# Fitting a minibinder to a HicB family antitoxin

The starting design is a helical, 86-residue minibinder set against a bacterial HicB family antitoxin from a type II toxin-antitoxin system.

Target sequence: MQQAYTAVVKREAGAWIGWIEEVPGVNCQEATREELLESLRVTLAEAIEFNRADAIDAAGHGFEELPIAV

Starting design: SSKRSQAIRELKRVLLENLPKGGELSPYKILRDFKRLLAANPDAEIEDVAEEFFEELSDAVDPELGDVIEEIYDAFMEVLEEILAQ

Folding the sequences together gives this model.
Amino acid sequence: MQQAYTAVVKREAGAWIGWIEEVPGVNCQEATREELLESLRVTLAEAIEFNRADAIDAAGHGFEELPIAV
Amino acid sequence: SSKRSQAIRELKRVLLENLPKGGELSPYKILRDFKRLLAANPDAEIEDVAEEFFEELSDAVDPELGDVIEEIYDAFMEVLEEILAQ
């Protein structure tokens, strides 16, 4: 089940910039709004996988992954 | 095998601690690129890959970001030395 994330996007100095509210470190800058949204999608997916791998590595063996609804 | 994995994890921490939130540089884009450079150089020493990577990064960004990139590099290399001494 996919989680919904929230992008902040704005036009700045002739470019489009944005970041993901829920995930620090996912921020992008592109020439067009559509390129920005795609860059945010790709970068967010990479961040989620990085953080998942890191959490699992810290847990070692005998762990469970459980979804938590908010 | 994890001195490379440890290095990548520590670089993530250093980037998130030192780069401004919502700024021009994305920690996760930098991390992706570093991981790719490591993968492209499987026989290289991590320190040599890091030096090349940060030189290229410094050349690619606005000069006003040079000080923060240098701070990140210095912090990362210090942690990398600890990892490699283990």
């Amino acid at each position: 089940m996919q989680q919904a994330y929230t992008a902040v996007v704005k036009r700045e100095a002739g470019a489009w910039i944005g970041w993901i509210e829920e995930v620090p470190g996912v921020n992008c800058q592109e020439a067009t709004r559509e390129e920005l949204l795609e860059s945010l999608r790709v970068t967010l997916a990479e961040a989620i996988e990085f953080n998942r791998a890191d959490a699992i590595d810290a847990a070692g063996h005998g762990f469970e992954e459980l979804p938590i609804a908010v | 095998s994890s001195k490379r994995s440890q290095a990548i994890r520590e670089l993530k921490r250093v980037l998130l601690e030192n780069l401004p939130k919502g700024g021009e540089l994305s920690p996760y884009k930098i991390l992706r690129d570093f991981k790719r450079l490591l993968a492209a150089n499987p026989d290289a020493e991590i320190e040599d890959v890091a030096e090349e990577f940060f030189e290229e990064l410094s050349d690619a960004v606005d000069p006003e970001l040079g000080d923060v990139i240098e701070e990140i590099y210095d912090a990362f290399m210090e942690v990398l030395e600890e990892i490699l001494a283990q």

The binder's first helix lies against the target helix bearing Phe50, Asn51, Asp54 and Asp57. The following loop runs past target Asn27, and the second helix meets target Gly25, Glu46 and Phe50. All structures and binding outcomes here are computational estimates, and none has been measured. Each candidate is made from, and compared with, the best design so far, called the template.

## Around target Phe50

Problem: Binder Leu31, in the second helix, rests against target Phe50. What happens with proline in place of Leu31?

Solution: Predicted affinity falls sharply, and Leu31 stays. No reliable bound arrangement emerges. Proline lacks the backbone hydrogen that a helix needs beyond its first turn, so it may distort this one.

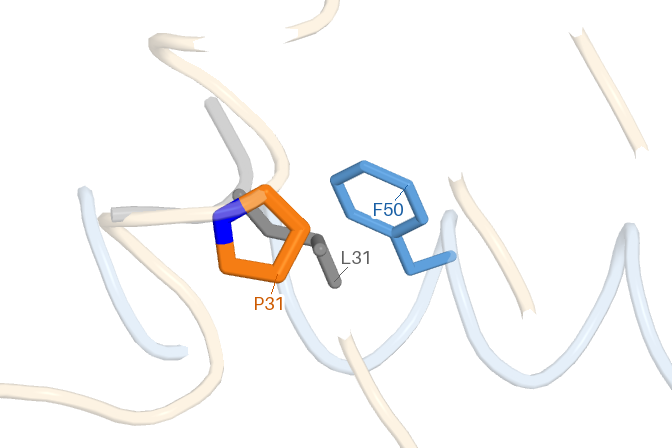
Proline in place of binder Leu31, laid onto the template's pose near target Phe50, with the old side chain gray, the new one orange and target residues blue. In every panel, a dashed line is a polar contact in that particular model; the description keeps to bonds found in a majority of the models.

Problem: Arginine suits a helix better than proline does. How does arginine in place of binder Leu31 fare beside the same target ring?

Solution: This candidate is expected to be a far weaker binder and is set aside. It cannot be placed with confidence either. Together, the two results suggest a need for a side chain that is both nonpolar and comfortable in a helix.

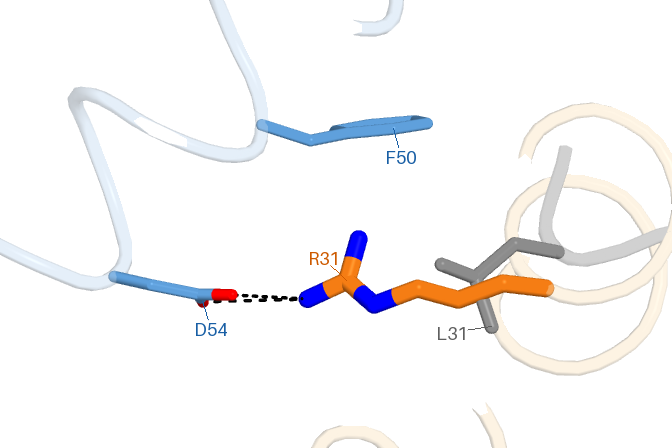
Arginine in place of binder Leu31, with target Phe50 and Asp54.

Problem: Binder Ile8 reaches target Phe50 from the first helix. Does valine in place of Ile8 matter?

Solution: The mutation is predicted to be harmless but brings no gain, so the template keeps Ile8. Valine still meets the ring, which probably makes the missing carbon dispensable.

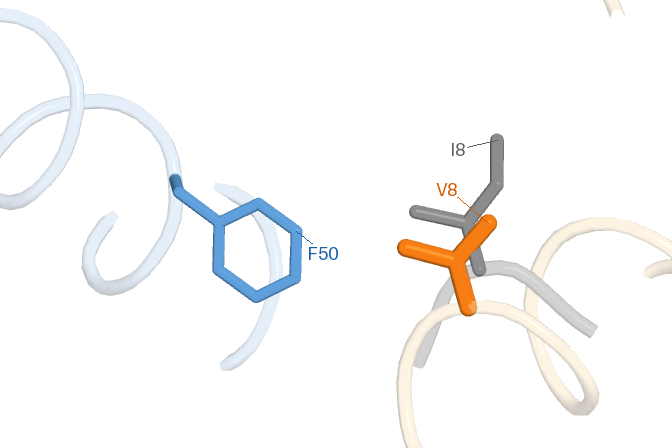
Valine in place of binder Ile8, with target Phe50.

## The loop beside target Asn27

Problem: Binder Leu25 hydrogen-bonds to target Asn27 through its backbone. What does serine in place of Leu25 do?

Solution: Predicted affinity holds about level, and the template stands. Ser25 only grazes Asn27, and binder Ser26 loses contacts there too. Meanwhile binder Glu24 meets target Gln29 and binder Tyr28 meets target Val26, perhaps offsetting those losses.

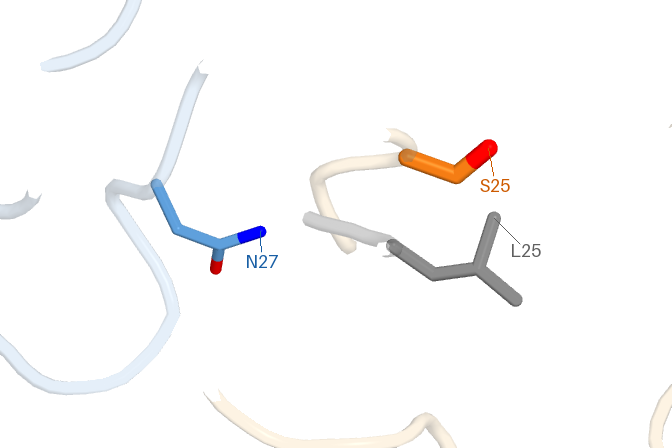
Serine in place of binder Leu25, with target Asn27.

Problem: Binder Gly23 also makes a backbone hydrogen bond to target Asn27. What follows from arginine in place of Gly23?

Solution: It is predicted to weaken binding, so glycine remains. The candidate's position on the target is uncertain, but the loop may depend on backbone angles that glycine adopts more easily than other residues.

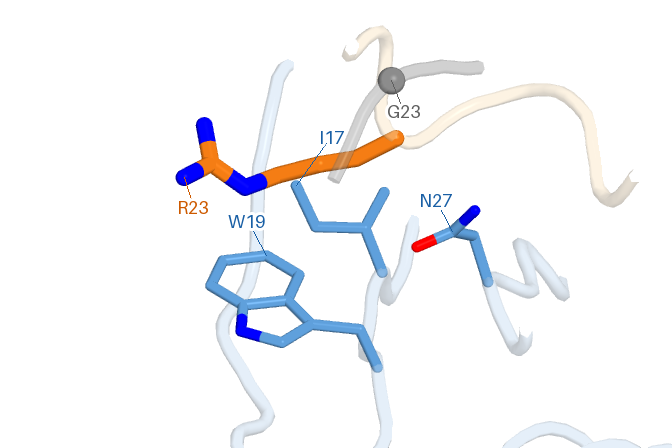
Arginine in place of binder Gly23, with target Ile17, Trp19 and Asn27.

## The binder's first two helices and nearby loops

Problem: Binder Tyr28, early in the second helix, touches target Gly25, Ala47 and Phe50 and hydrogen-bonds to Asn51. What about isoleucine in place of Tyr28?

Solution: Predicted affinity rises greatly, and this candidate becomes the template. Ile28 gives up the Asn51 bond but keeps the other contacts, adds target Thr43 and Glu46, and hydrogen-bonds to Gly25, backbone to backbone. Binder Arg32 now reaches target Phe50, while binder Arg9 loses its salt bridge to target Asp54. A snug, branched side chain seems worth more here than tyrosine's hydrogen bond.

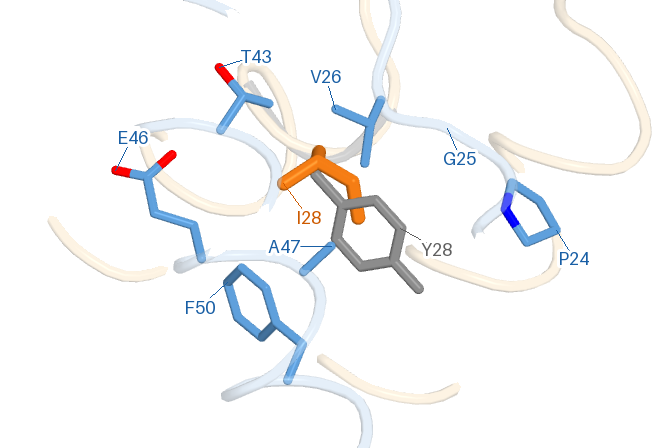
Isoleucine in place of binder Tyr28, with target residues including Gly25, Thr43, Glu46, Ala47 and Phe50.

Problem: Binder Pro27 opens the second helix and leans on target Gly25. How does glutamine in place of Pro27 compare?

Solution: It is predicted to be very harmful and is not kept. No dependable complex is modelled. Proline's ring restricts the backbone, which may usefully fix the junction between loop and helix.

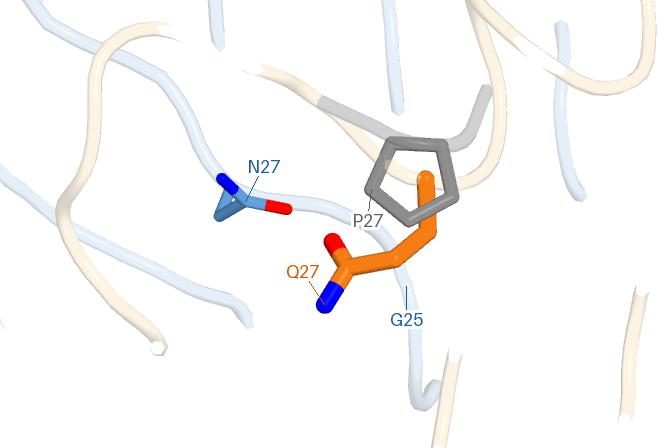
Glutamine in place of binder Pro27, with target Gly25 and Asn27.

Problem: Binder Arg9 lies against target Asp54 and forms a salt bridge with Asp57, while binder Ala39 and Ala75, in the second and fourth helices, have no lasting target contact. What comes of serine in place of Arg9, aspartate in place of Ala39 and glutamate in place of Ala75?

Solution: The candidate is expected to be a stronger binder, and all three mutations enter the template. Ser9 hydrogen-bonds to target Asp54, and neither new acid engages the target. A short polar group may suit position 9, but no mutation can be credited alone.

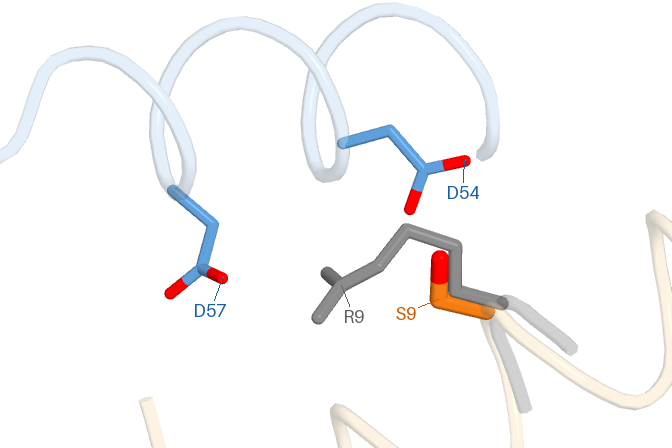
Serine in place of binder Arg9, with target Asp54 and Asp57.

Problem: Binder Arg32, in the second helix, lies along target Glu46 and Phe50 and pairs with the charge of Glu46. What is the effect of glutamate in place of Arg32?

Solution: Predicted affinity falls steeply, so Arg32 stays. Glu32 still touches Phe50 but brings a negative charge near Glu46, probably turning attraction into repulsion. Binder Lys21 gains contact with target Trp19, while losses elsewhere include the salt bridge from binder Lys12 to target Asp54.

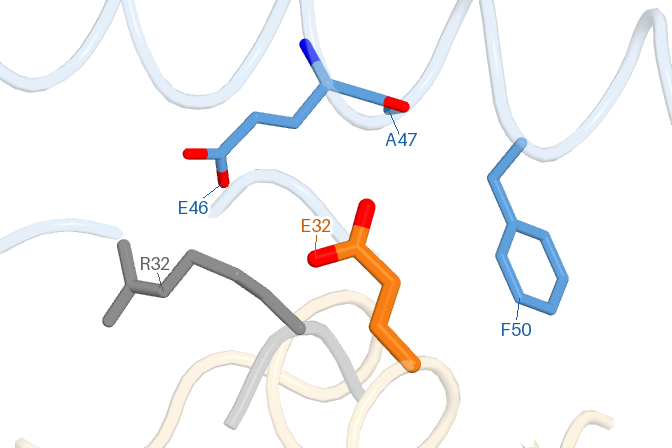
Glutamate in place of binder Arg32, with target Glu46, Ala47 and Phe50.

Problem: Binder Ile28 nestles among target Gly25, Thr43, Glu46, Ala47 and Phe50. What happens with its isomer, leucine, in place of Ile28?

Solution: The mutation is predicted to weaken binding greatly, and isoleucine is retained. Leu28 keeps the backbone bond and still meets Gly25 and Ala47, but loses Thr43, Glu46 and Phe50. With size unchanged, the likely cause is that leucine branches farther from the backbone.

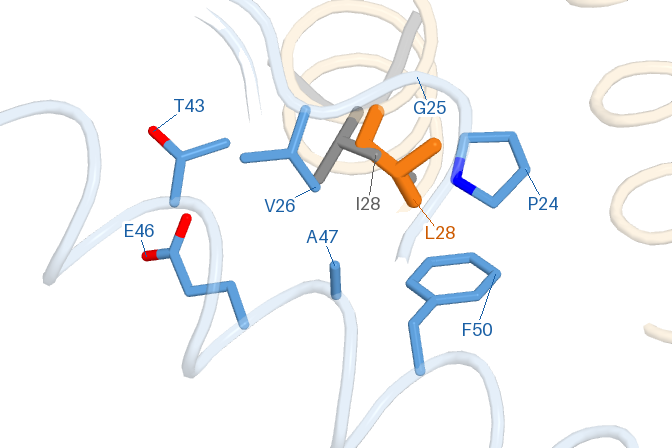
Leucine in place of binder Ile28, with target residues including Gly25, Thr43, Glu46, Ala47 and Phe50.

Problem: The binder's terminal Ser1 hydrogen-bonds to target Asp57, its Gly23 bonds to target Asn27, and its Arg36, in the second helix, brushes target Glu46. How do lysine in place of Ser1, valine in place of Gly23 and lysine in place of Arg36 fare together?

Solution: A weaker binder is expected, and the template is unchanged. Lys1 touches Asp57 without the hydrogen bond, Val23 trades the Asn27 bond for contact with target Ile17 and Gln29, and Lys36 has no consistent partner. Losing glycine may again matter, though its share cannot be separated.

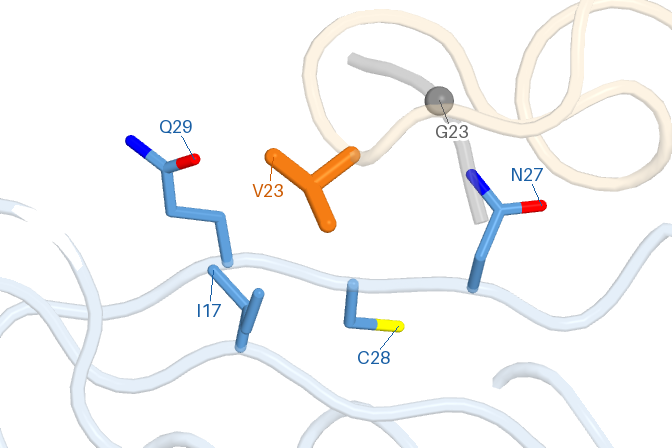
Valine in place of binder Gly23, with target Ile17, Asn27, Cys28 and Gln29.

Problem: Asparagine often occurs near the start of a helix. What does asparagine in place of binder Pro27, which touches target Gly25, bring?

Solution: Predicted affinity falls a long way, and proline stays. The asparagine keeps the Gly25 contact and adds a backbone hydrogen bond to it. However, binder Ser26 loses its bond to target Asn27, and binder Ile28 loses target Thr43, suggesting that proline positions its neighbours.

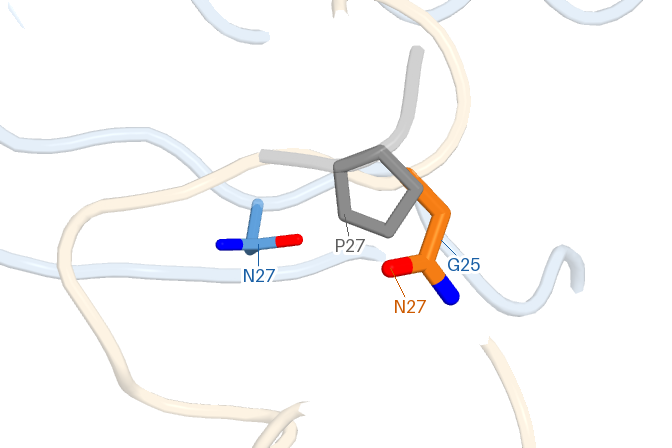
Asparagine in place of binder Pro27, with target Gly25 and Asn27.

Problem: The template has changed since binder Ile28 first settled between target Gly25 and the helix bearing Thr43 and Glu46. How does tyrosine in place of Ile28 do now?

Solution: The reversal is predicted to be harmful and is dropped. Tyr28 regains its bond to target Asn51 and touches Val26, but binder Leu16 parts from target Pro24. Like leucine, tyrosine misses Thr43 and Glu46, which may explain the preference for isoleucine.

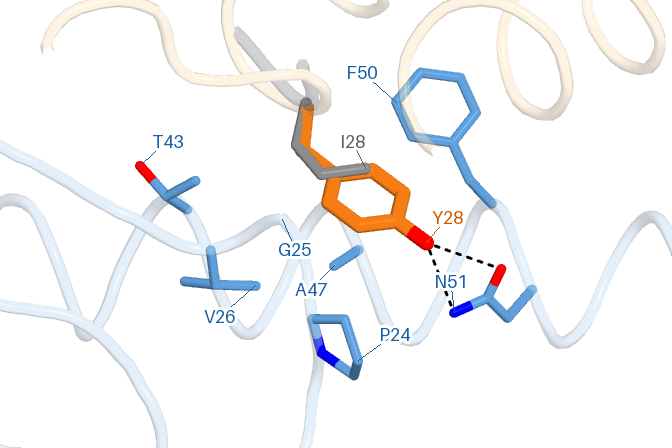
Tyrosine in place of binder Ile28, with target residues including Gly25, Val26, Ala47, Phe50 and Asn51.

Problem: On the second helix, binder Leu31 and Lys35 both meet target Phe50, and binder Arg36 skims target Glu46. What results from alanine in place of Leu31, methionine in place of Lys35 and valine in place of Arg36?

Solution: This candidate is expected to be a much weaker binder, so none is kept. Met35 still meets Phe50, but Ala31 hardly reaches it, Val36 makes no stable contact, and binder Lys29 loses its salt bridge to target Glu30. Shortening Leu31 is a plausible cause, though not isolated here.

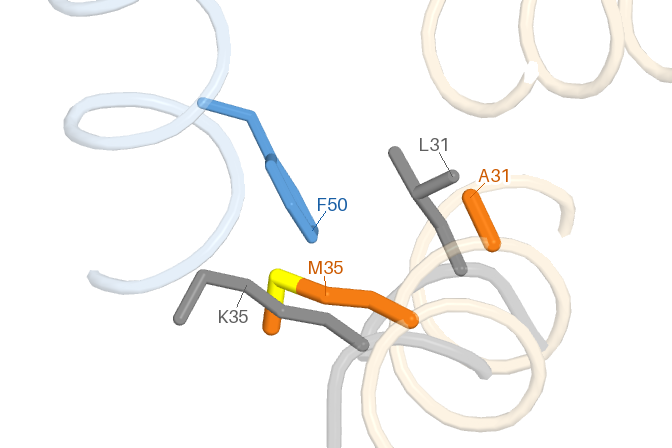
Alanine in place of binder Leu31 and methionine in place of Lys35, with target Phe50.

## Around target Trp19 and Pro24

Problem: Binder Lys21, in the loop, has no persistent target contact in the template. Does methionine in place of Lys21 change anything?

Solution: It is predicted to strengthen binding and joins the template. Met21 settles against target Trp19 and Pro24, and binder Gly22 gains a backbone hydrogen bond to target Asn27. A flexible, uncharged chain probably covers these nonpolar rings well and steadies the loop.

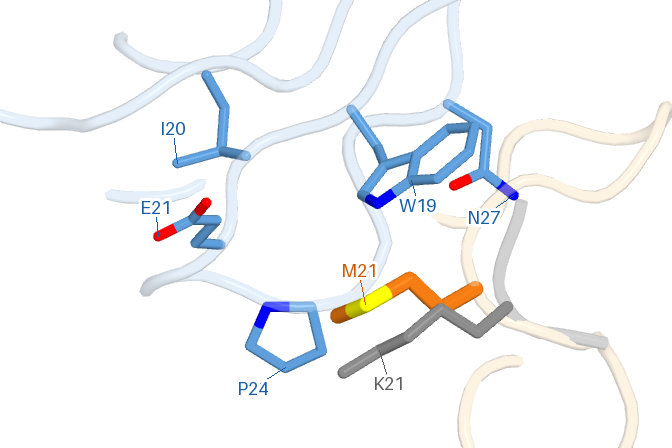
Methionine in place of binder Lys21, with target residues including Trp19, Pro24 and Asn27.

Problem: Binder Met21 covers target Trp19 and Pro24, binder Pro27 meets target Gly25, and binder Lys29 engages target Glu30, Ser39 and Thr43. What about tryptophan in place of Met21, with threonine in place of both Pro27 and Lys29?

Solution: Predicted affinity falls, leaving the template as it is. Trp21 adds contact with target Glu21 and Thr27 adds a backbone bond to Gly25, but Thr29 retains only a faint touch on Thr43. Binder Pro20, Gly22 and Leu25 lose their backbone bonds to target Asn27. These losses may outweigh the gains, though any of the mutations could be responsible.

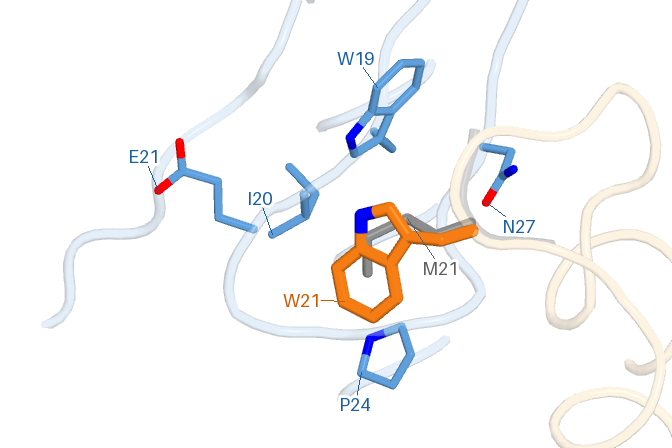
Tryptophan in place of binder Met21, with target residues including Trp19, Glu21, Pro24 and Asn27.

## The whole interface

The best design carries Ser9, Met21, Ile28, Asp39 and Glu75. Its interface is modelled with confidence, and it is expected to be a far stronger binder than the starting design.

Final design: SSKRSQAISELKRVLLENLPMGGELSPIKILRDFKRLLDANPDAEIEDVAEEFFEELSDAVDPELGDVIEEIYDEFMEVLEEILAQ

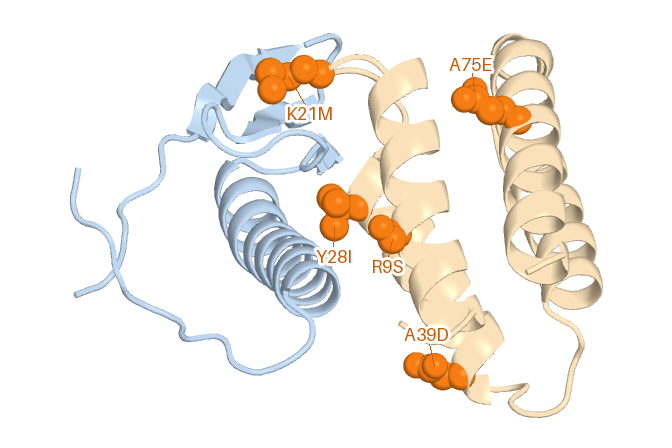
The final complex, with the target pale blue, the binder pale orange and side chains that differ from the start as orange spheres.

The predictions favor a binder anchored by its second helix: rigid proline at 27, isoleucine at 28 between the target's Gly25 loop and its helix, nonpolar leucine at 31 against target Phe50, and positive arginine at 32 beside target Glu46. Binder Lys12 and Lys29 also pair with target acids, though neither is varied alone.

In the binder's loop, they favor methionine at 21 over target Trp19 and Pro24, glycine at 23, and a backbone that hydrogen-bonds to target Asn27. Position 8 tolerates valine and position 25 serine, while serine at 9 is supported only together with Asp39 and Glu75. The predictions argue against replacing binder Pro27 or Gly23, using leucine or tyrosine at 28, putting proline or arginine at 31, and facing target Glu46 with another acid.